CSON004099 is a protein from Culicoides, the biting midges. The site considered here is a patch of helices, strands and loops, formed mostly by the latter part of its chain.

Target sequence: MVTYEELFAKIEAHINKADKTKERKVPYSYTFKLTKDGNVIKSYFIDLKNLTYKVGEHPADCTITLDHELMVKLGTGAMKAADALSQDLVSIEGKVELVMALETFIGQLNA

The starting binder is an antibody Fv: VH: QVQLQQSGSELVRPGASVKLSCKASGYTFTYYTMHWVKQRPGQGLEWIGTILPFLRSTYYDEKFKNKATLTVDTSSSTAFMQLSSLTSEDSAVYFCTRLGYLGPGNRYFKYWGQGTLVTVSA VL: QAVVTQESALTTSPGETVTLTCRSSTGAVEGLYYANWVQEKPDHFFTGLIGDASIRAPGVPARFSGSLIGHKAALTITGAQTEDESVYFCALRYDGIWVFGGGTKLTVL

Structure prediction before any mutation:
């Protein structure tokens, strides 16, 4: 089973290998606040516009709070963002469109 | 000033269908899930399902999948629930209630409609 | 399917602290941190008090607090008032759906 640490290591590697000369298909920044039993246990900042990766909470275009196991399901494609939204499984600060834009990034990550 | 205004009571015969409405105001309708809840005397509350108007995506309790159909009209900020093949077990008060995913700590059923009484009588 | 269990009735007095509890028959822990508390006043007037186990909805008095205690969700009213006499429902998430408890009738004498 993939852990959230393994998922975010894969995300970091993907960002570090990205071609900076190409137009970003997902030009937004995200903070992911991962919970266990309702408590935030880890946060990650992912800036897909500027191609930066940081551990911790940072101001972002969209902040998403969700269970750490749900994050793995989304990141591996086992669950769609639309389903997580419709089932009220996430808490979002920002526009819902930015959560849907993550599907494009997840597709790139798993290609 | 979030308000959920539900349609009036219904008296219907077994086997018919009914479509209940819930008109929302005071917030951005498309950004919050709308949930439907059934209350029968002595039975407490039963969650039926949810619709996210932005995506028109729905999710149902298994026991209501063949009973209820949730839809929205975003131009009028109105949610609908159609109940089909009515039986006496469907006689209840039905509520709409809003839940949200926007902002920290917004997953609460704070706002409820006034309820619509459905009576199924031979 | 999961059954959500609440005390059927509780009695308290003005100024007292009272705690209502809510648990799933399956013991599923994930549903507890979504716990919602809803107040029903006479004539089917519902309003939400607590979401995400502990977050007060806007305008809810500070005397209402939500918490998790062991395998239960809890609603505590610190300094109960006569207007708090109501039926209180909890809702837990289980297997992708919401399940309501049977409600607790709170009497304030």
């Amino acid at each position: 089973m993939v852990t959230y640490e393994e998922l975010f290591a894969k995300i970091e590697a993907h960002i570090n290998k990205a071609d900076k000369t190409k137009e970003r298909k997902v030009p937004y920044s995200y903070t992911f606040k991962l919970t266990k039993d309702g408590n935030v246990i880890k946060s990650y900042f992912i800036d897909l516009k500027n191609l930066t990766y940081k551990v911790g909470e940072h101001p972002a275009d969209c902040t998403i709070t969700l269970d750490h196991e749900l994050m793995v399901k989304l990141g591996t494609g086992a669950m769609k963002a639309a389903d997580a939204l419709s089932q009220d499984l996430v808490s979002i600060e920002g526009k819902v469109e930015l959560v849907m834009a993550l599907e494009t990034f997840i597709g790139q990550l798993n290609a | 000033q979030v308000q959920l205004q539900q349609s009036g009571s219904e008296l219907v015969r077994p086997g018919a269908s009914v479509k209940l409405s819930c008109k929302a105001s005071g917030y951005t309708f498309t950004y919050y899930t709308m949930h439907w809840v059934k209350q029968r005397p002595g039975q407490g509350l039963e969650w039926i399902g949810t619709i996210l108007p932005f995506l028109r995506s729905t999710y149902y309790d298994e026991k209501f999948k063949n009973k209820a159909t949730l839809t929205v009209d975003t131009s009028s900020s109105t949610a609908f629930m159609q109940l089909s093949s009515l039986t006496s077990e469907d006689s209840a008060v039905y509520f709409c209630t809003r839940l949200g995913y926007l902002g920290p700590g917004n997953r609460y059923f704070k706002y409820w409609g006034q309820g619509t009484l459905v009576t199924v009588s031979a | 399917q999961a059954v959500v269990t609440q005390e059927s009735a509780l009695t308290t007095s003005p100024g007292e602290t009272v705690t209502l509890t809510c648990r799933s028959s399956t013991g599923a822990v994930e549903g507890l941190y979504y716990a919602n508390w809803v107040q029903e006043k006479p004539d089917h007037f519902f309003t939400g008090l607590i979401g995400d186990a502990s977050i007060r909805a806007p305008g809810v008095p500070a005397r209402f607090s939500g918490s998790l205690i062991g395998h239960k969700a809890a609603l505590t009213i610190t300094g109960a008032q006569t207007e708090d006499e109501s039926v209180y429902f909890c809702a837990l998430r289980y297997d992708g759906i919401w399940v309501f408890g049977g409600g607790t009738k709170l009497t304030v004498l």

Residues are numbered sequentially along each chain, not by an antibody convention. All structures are modelled, and each mutation's effect is inferred from the predicted interface rather than measured.

## Heavy-chain T33Y

The first mutant puts tyrosine in CDR-H1 at heavy-chain T33, which rests against target D88 and hydrogen-bonds to it. The result is a large predicted loss, and the starting design remains the current lead. The mutant cannot be placed reliably on the target, so there are no new contacts to read. The ring is probably too bulky for the space beside D88.

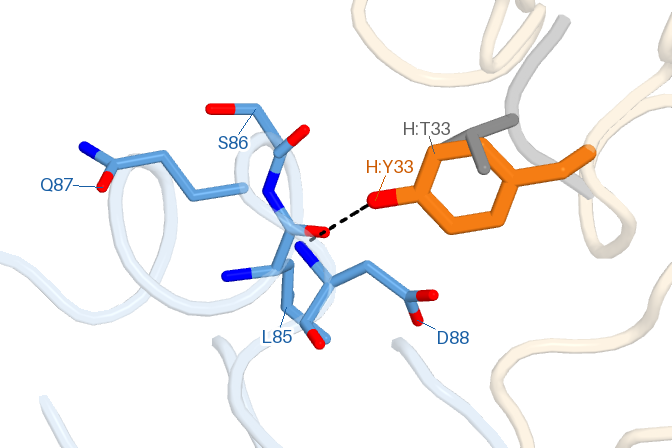
Heavy-chain T33Y, with the old side chain in gray, the new one in orange, and target L85, S86, Q87 and D88 in blue. These views use one predicted model apiece and draw its polar contacts as dashes; the text counts only contacts that most of the models share.

## Heavy-chain Y101F

In CDR-H3, heavy-chain Y101 touches target L85, I92 and V96, and its backbone hydrogen-bonds to that of I92. Y101F removes only the hydroxyl. This mutant outperforms the starting design in silico and becomes the current lead. Phenylalanine keeps the same contacts, so they do not explain the gain, though a plain ring may suit these nonpolar neighbors better.

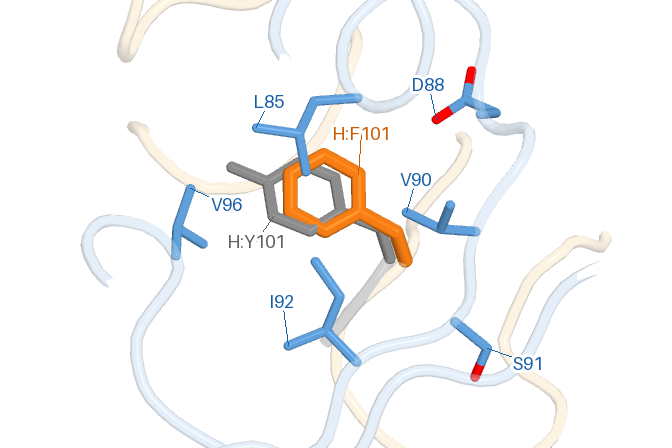
Heavy-chain Y101F among target L85, D88, V90, S91, I92 and V96.

## Heavy-chain L99Y and F101K

Two CDR-H3 mutations come together. Heavy-chain L99, which lies against target D88, becomes tyrosine, while F101, against target L85, I92 and V96, becomes lysine. The pair underperforms badly in silico and is dropped.

Tyrosine still meets D88, but lysine finds no stable partner on the target. Putting a charge where a ring met hydrophobic residues is a plausible cause, although the two mutations' effects cannot be separated.

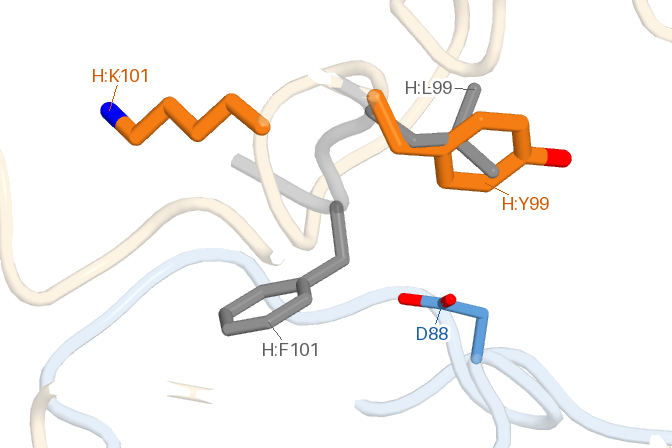
Heavy-chain L99Y and F101K with target D88, the old binder overlaid on the new pose.

## Heavy-chain L52F and light-chain G96V

Heavy-chain L52 in CDR-H2, which touches target L85 and S86, becomes phenylalanine. Light-chain G96 in CDR-L3, which only grazes target Q87, becomes valine. Together they bring a predicted gain, and both enter the current lead.

The new ring keeps leucine's contacts and reaches target V96, while the valine settles against Q87. Elsewhere, heavy-chain Y31 picks up target K95, heavy-chain F101 loses target L85 and V96, and heavy-chain L102 loses target I92. Fuller packing at the mutated sites may outweigh those losses, but neither mutation can take the credit alone.

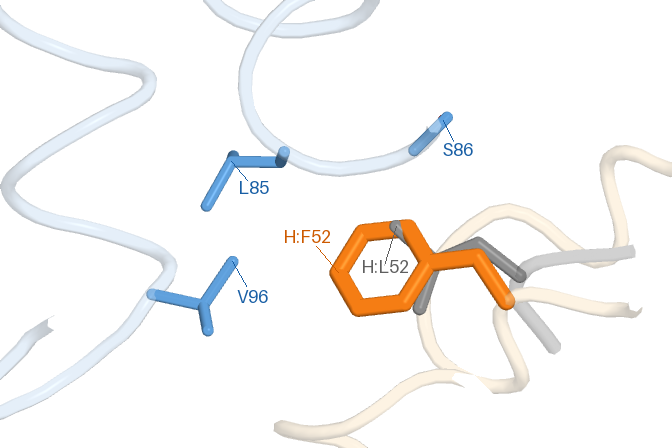
Heavy-chain L52F beside target L85, S86 and V96.

## Heavy-chain Y31V

Heavy-chain Y31 in CDR-H1 now lies along target K95 and V96 and hydrogen-bonds to E97. Replacing it with valine causes a large predicted loss, so tyrosine stays. Of those partners, valine keeps only V96. Contacts also shift in other loops, but the simplest reading is that valine lacks both the reach for K95 and a polar group for E97.

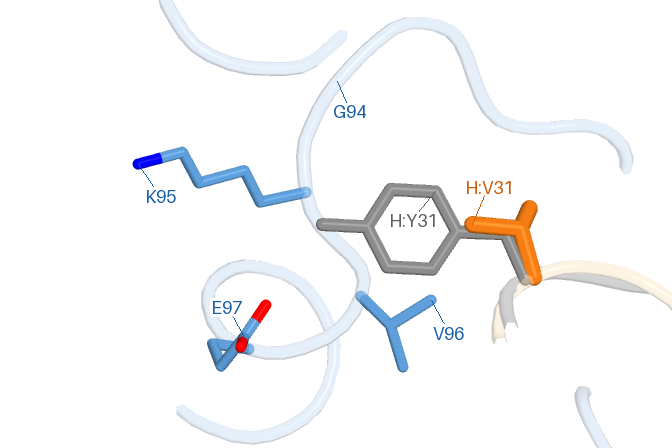
Heavy-chain Y31V facing target G94, K95, V96 and E97.

## Light-chain Y34W

Light-chain Y34 in CDR-L1 leans on target L89, and this mutant enlarges it to tryptophan. It outperforms the current lead in silico and takes its place. Tryptophan contacts the same leucine, and heavy-chain Y31 gains packing against target E97. The broader ring may cover the hydrophobic L89 more fully.

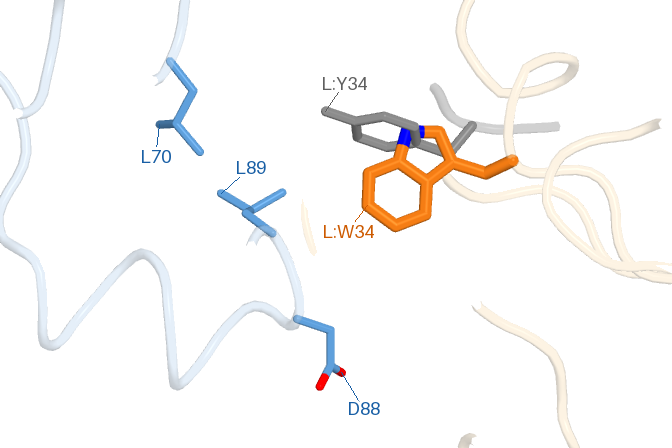
Light-chain Y34W with target L70, D88 and L89.

## Heavy-chain T33S

Serine takes a methyl group away from heavy-chain T33, which still touches and hydrogen-bonds to target D88. A predicted loss follows, and threonine is kept. Serine preserves the bond to D88 and adds one to the backbone of target S86, but no longer packs against D88. Taken with T33Y, this suggests a snug space that threonine fills well, where extra hydrogen bonding does not make up for poorer fit.

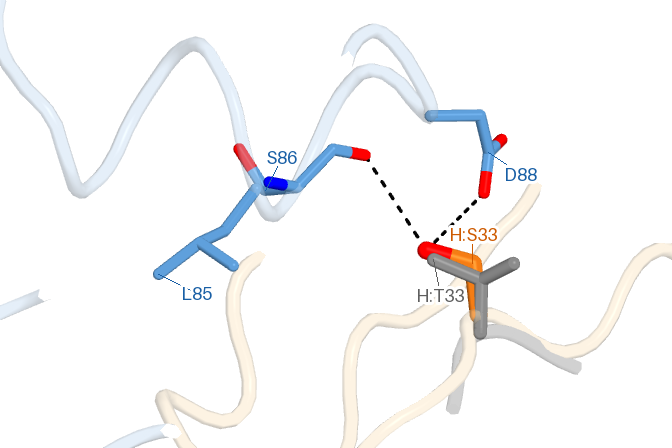
Heavy-chain T33S next to target L85, S86 and D88.

## Heavy-chain P104N

Heavy-chain P104 in CDR-H3 sits against target V40 in the current lead. Changing it to asparagine gives a predicted gain, and the mutation is carried forward.

Asparagine retains V40 and hydrogen-bonds to the backbone of target G38. Next door, the backbone of heavy-chain G103 gains a hydrogen bond to target K33. Proline restricts the backbone and cannot donate a hydrogen bond, so replacing it probably helps the loop engage these polar groups.

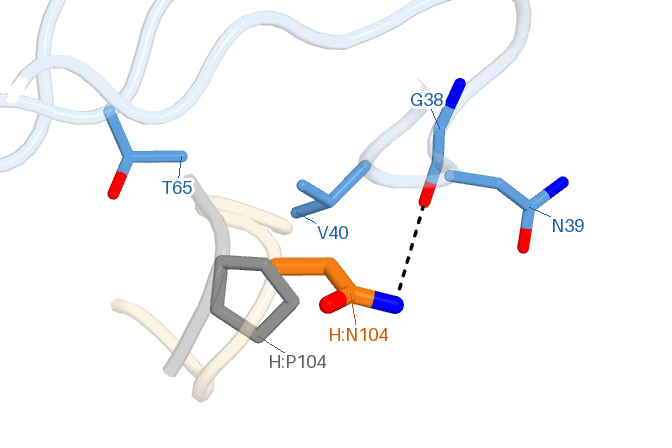
Heavy-chain P104N near target G38, N39, V40 and T65.

## Heavy-chain F52R

This mutant puts arginine in place of heavy-chain F52, the ring against target L85, S86 and V96. It underperforms by a wide margin in silico and is set aside. No dependable arrangement of the complex emerges. Since leucine and phenylalanine both fit here, the likely problem is burying a long, charged side chain against a mostly nonpolar patch.

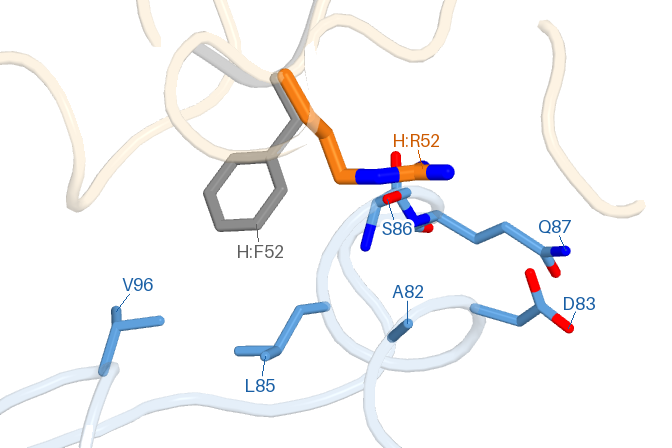
Heavy-chain F52R overlaid on the earlier design's pose, with target A82, D83, L85, S86, Q87 and V96.

## Light-chain V96A

Light-chain V96, in contact with target Q87, is trimmed to alanine. The prediction is essentially unchanged, and the current lead keeps valine. Alanine still reaches Q87, so a methyl group seems sufficient for that contact. Because glycine is not restored, this does not settle which half of the earlier double mutation mattered.

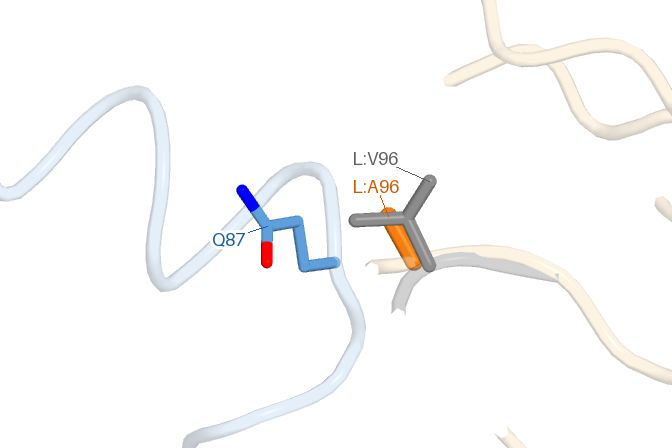
Light-chain V96A beside target Q87.

## Heavy-chain L55F

Heavy-chain L55 in CDR-H2 touches target A82 and here becomes phenylalanine. The mutant comes out about level in silico, so leucine stays. The ring holds A82 and adds target M100, but heavy-chain F54 loses M100 and heavy-chain F52 loses target V96. The extra bulk appears to redistribute packing without improving it.

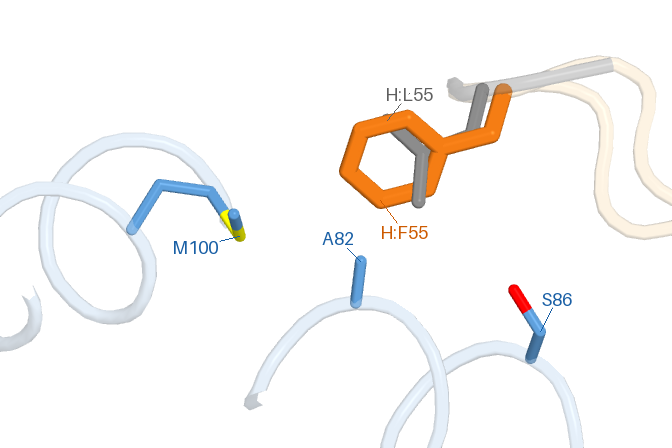
Heavy-chain L55F with target A82, S86 and M100.

## Heavy-chain Y31I

Isoleucine replaces heavy-chain Y31, which spans target K95, V96 and E97 and hydrogen-bonds to E97. The predicted loss is large, and the current lead stands. Like valine, isoleucine touches only V96. Heavy-chain F52 and F54 also lose target V96 and M100, respectively. Hydrophobicity alone seems a poor substitute for tyrosine's length and hydroxyl.

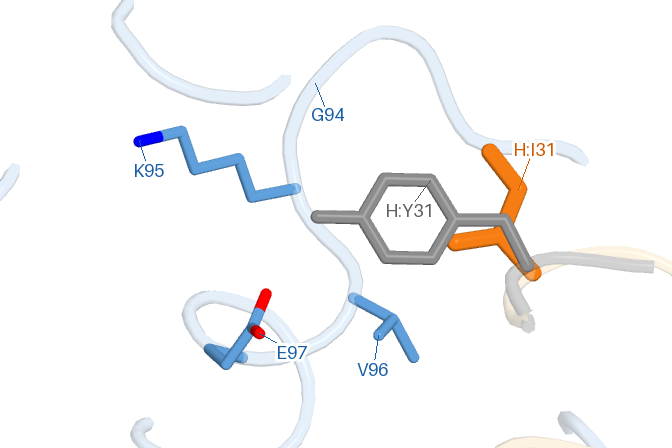
Heavy-chain Y31I alongside target G94, K95, V96 and E97.

## Heavy-chain Y31L and N106L

Leucine goes in at both heavy-chain Y31, the partner of target K95, V96 and E97, and heavy-chain N106, a CDR-H3 residue that just brushes target G38. This mutant sharply underperforms in silico, and neither mutation is kept.

Heavy-chain L31 touches target V96, E97 and M100 but gives up K95 and the hydrogen bond to E97. The backbone of heavy-chain L106 hydrogen-bonds to target S91. Either mutation could contribute, but the missing interactions at position 31 are ones that valine and isoleucine also lack.

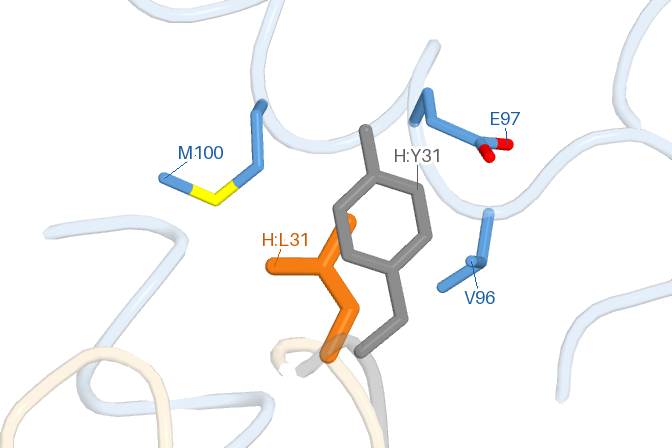
Heavy-chain Y31L with target V96, E97 and M100, the old binder overlaid on the new pose.

## Heavy-chain S57T

Heavy-chain S57 in CDR-H2 hydrogen-bonds to target S86, and threonine adds a methyl group to it. There is no appreciable predicted change, so serine remains. Threonine keeps the bond and also packs against S86, suggesting that there is room for the methyl but little benefit from it.

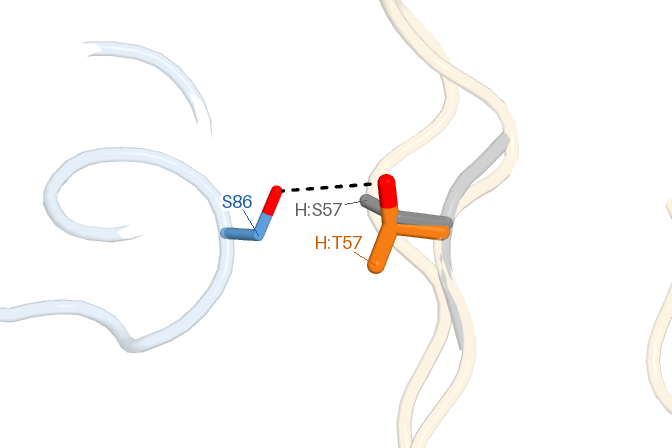
Heavy-chain S57T next to target S86.

## What this target wants

The best design carries heavy-chain L52F, Y101F and P104N with light-chain Y34W and G96V. It far outperforms the starting antibody in silico, and its interface is predicted with confidence.

Final sequence: VH: QVQLQQSGSELVRPGASVKLSCKASGYTFTYYTMHWVKQRPGQGLEWIGTIFPFLRSTYYDEKFKNKATLTVDTSSSTAFMQLSSLTSEDSAVYFCTRLGFLGNGNRYFKYWGQGTLVTVSA VL: QAVVTQESALTTSPGETVTLTCRSSTGAVEGLYWANWVQEKPDHFFTGLIGDASIRAPGVPARFSGSLIGHKAALTITGAQTEDESVYFCALRYDVIWVFGGGTKLTVL

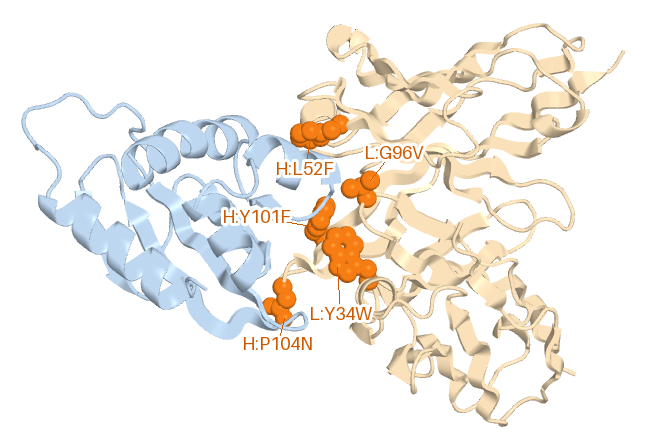
The final complex, with the target in pale blue, the binder in pale orange and side chains that differ from the start as orange spheres.

The predictions favor a close polar fit around target D88, which hydrogen-bonds with heavy-chain T33 and H35 and, through its backbone, with heavy-chain R107. Threonine is preferred at heavy-chain 33 over both smaller serine and larger tyrosine. At heavy-chain 31 they favor tyrosine, which can lie along target K95 and V96 while bonding to E97.

Aromatic rings supply much of the favored packing: heavy-chain F52 against target L85 and V96, and light-chain W34 against target L89. Phenylalanine is also preferred at heavy-chain 101, where it ends up against target S91. At heavy-chain 104, asparagine that reaches the target backbone does better than proline. There is more latitude at heavy-chain 55 (leucine or phenylalanine), heavy-chain 57 (serine or threonine) and light-chain 96 (valine or alanine).

The predictions argue against aliphatic replacements at heavy-chain 31, a bulky ring at heavy-chain 33, and positive charge at heavy-chain 52 and, less certainly, heavy-chain 101.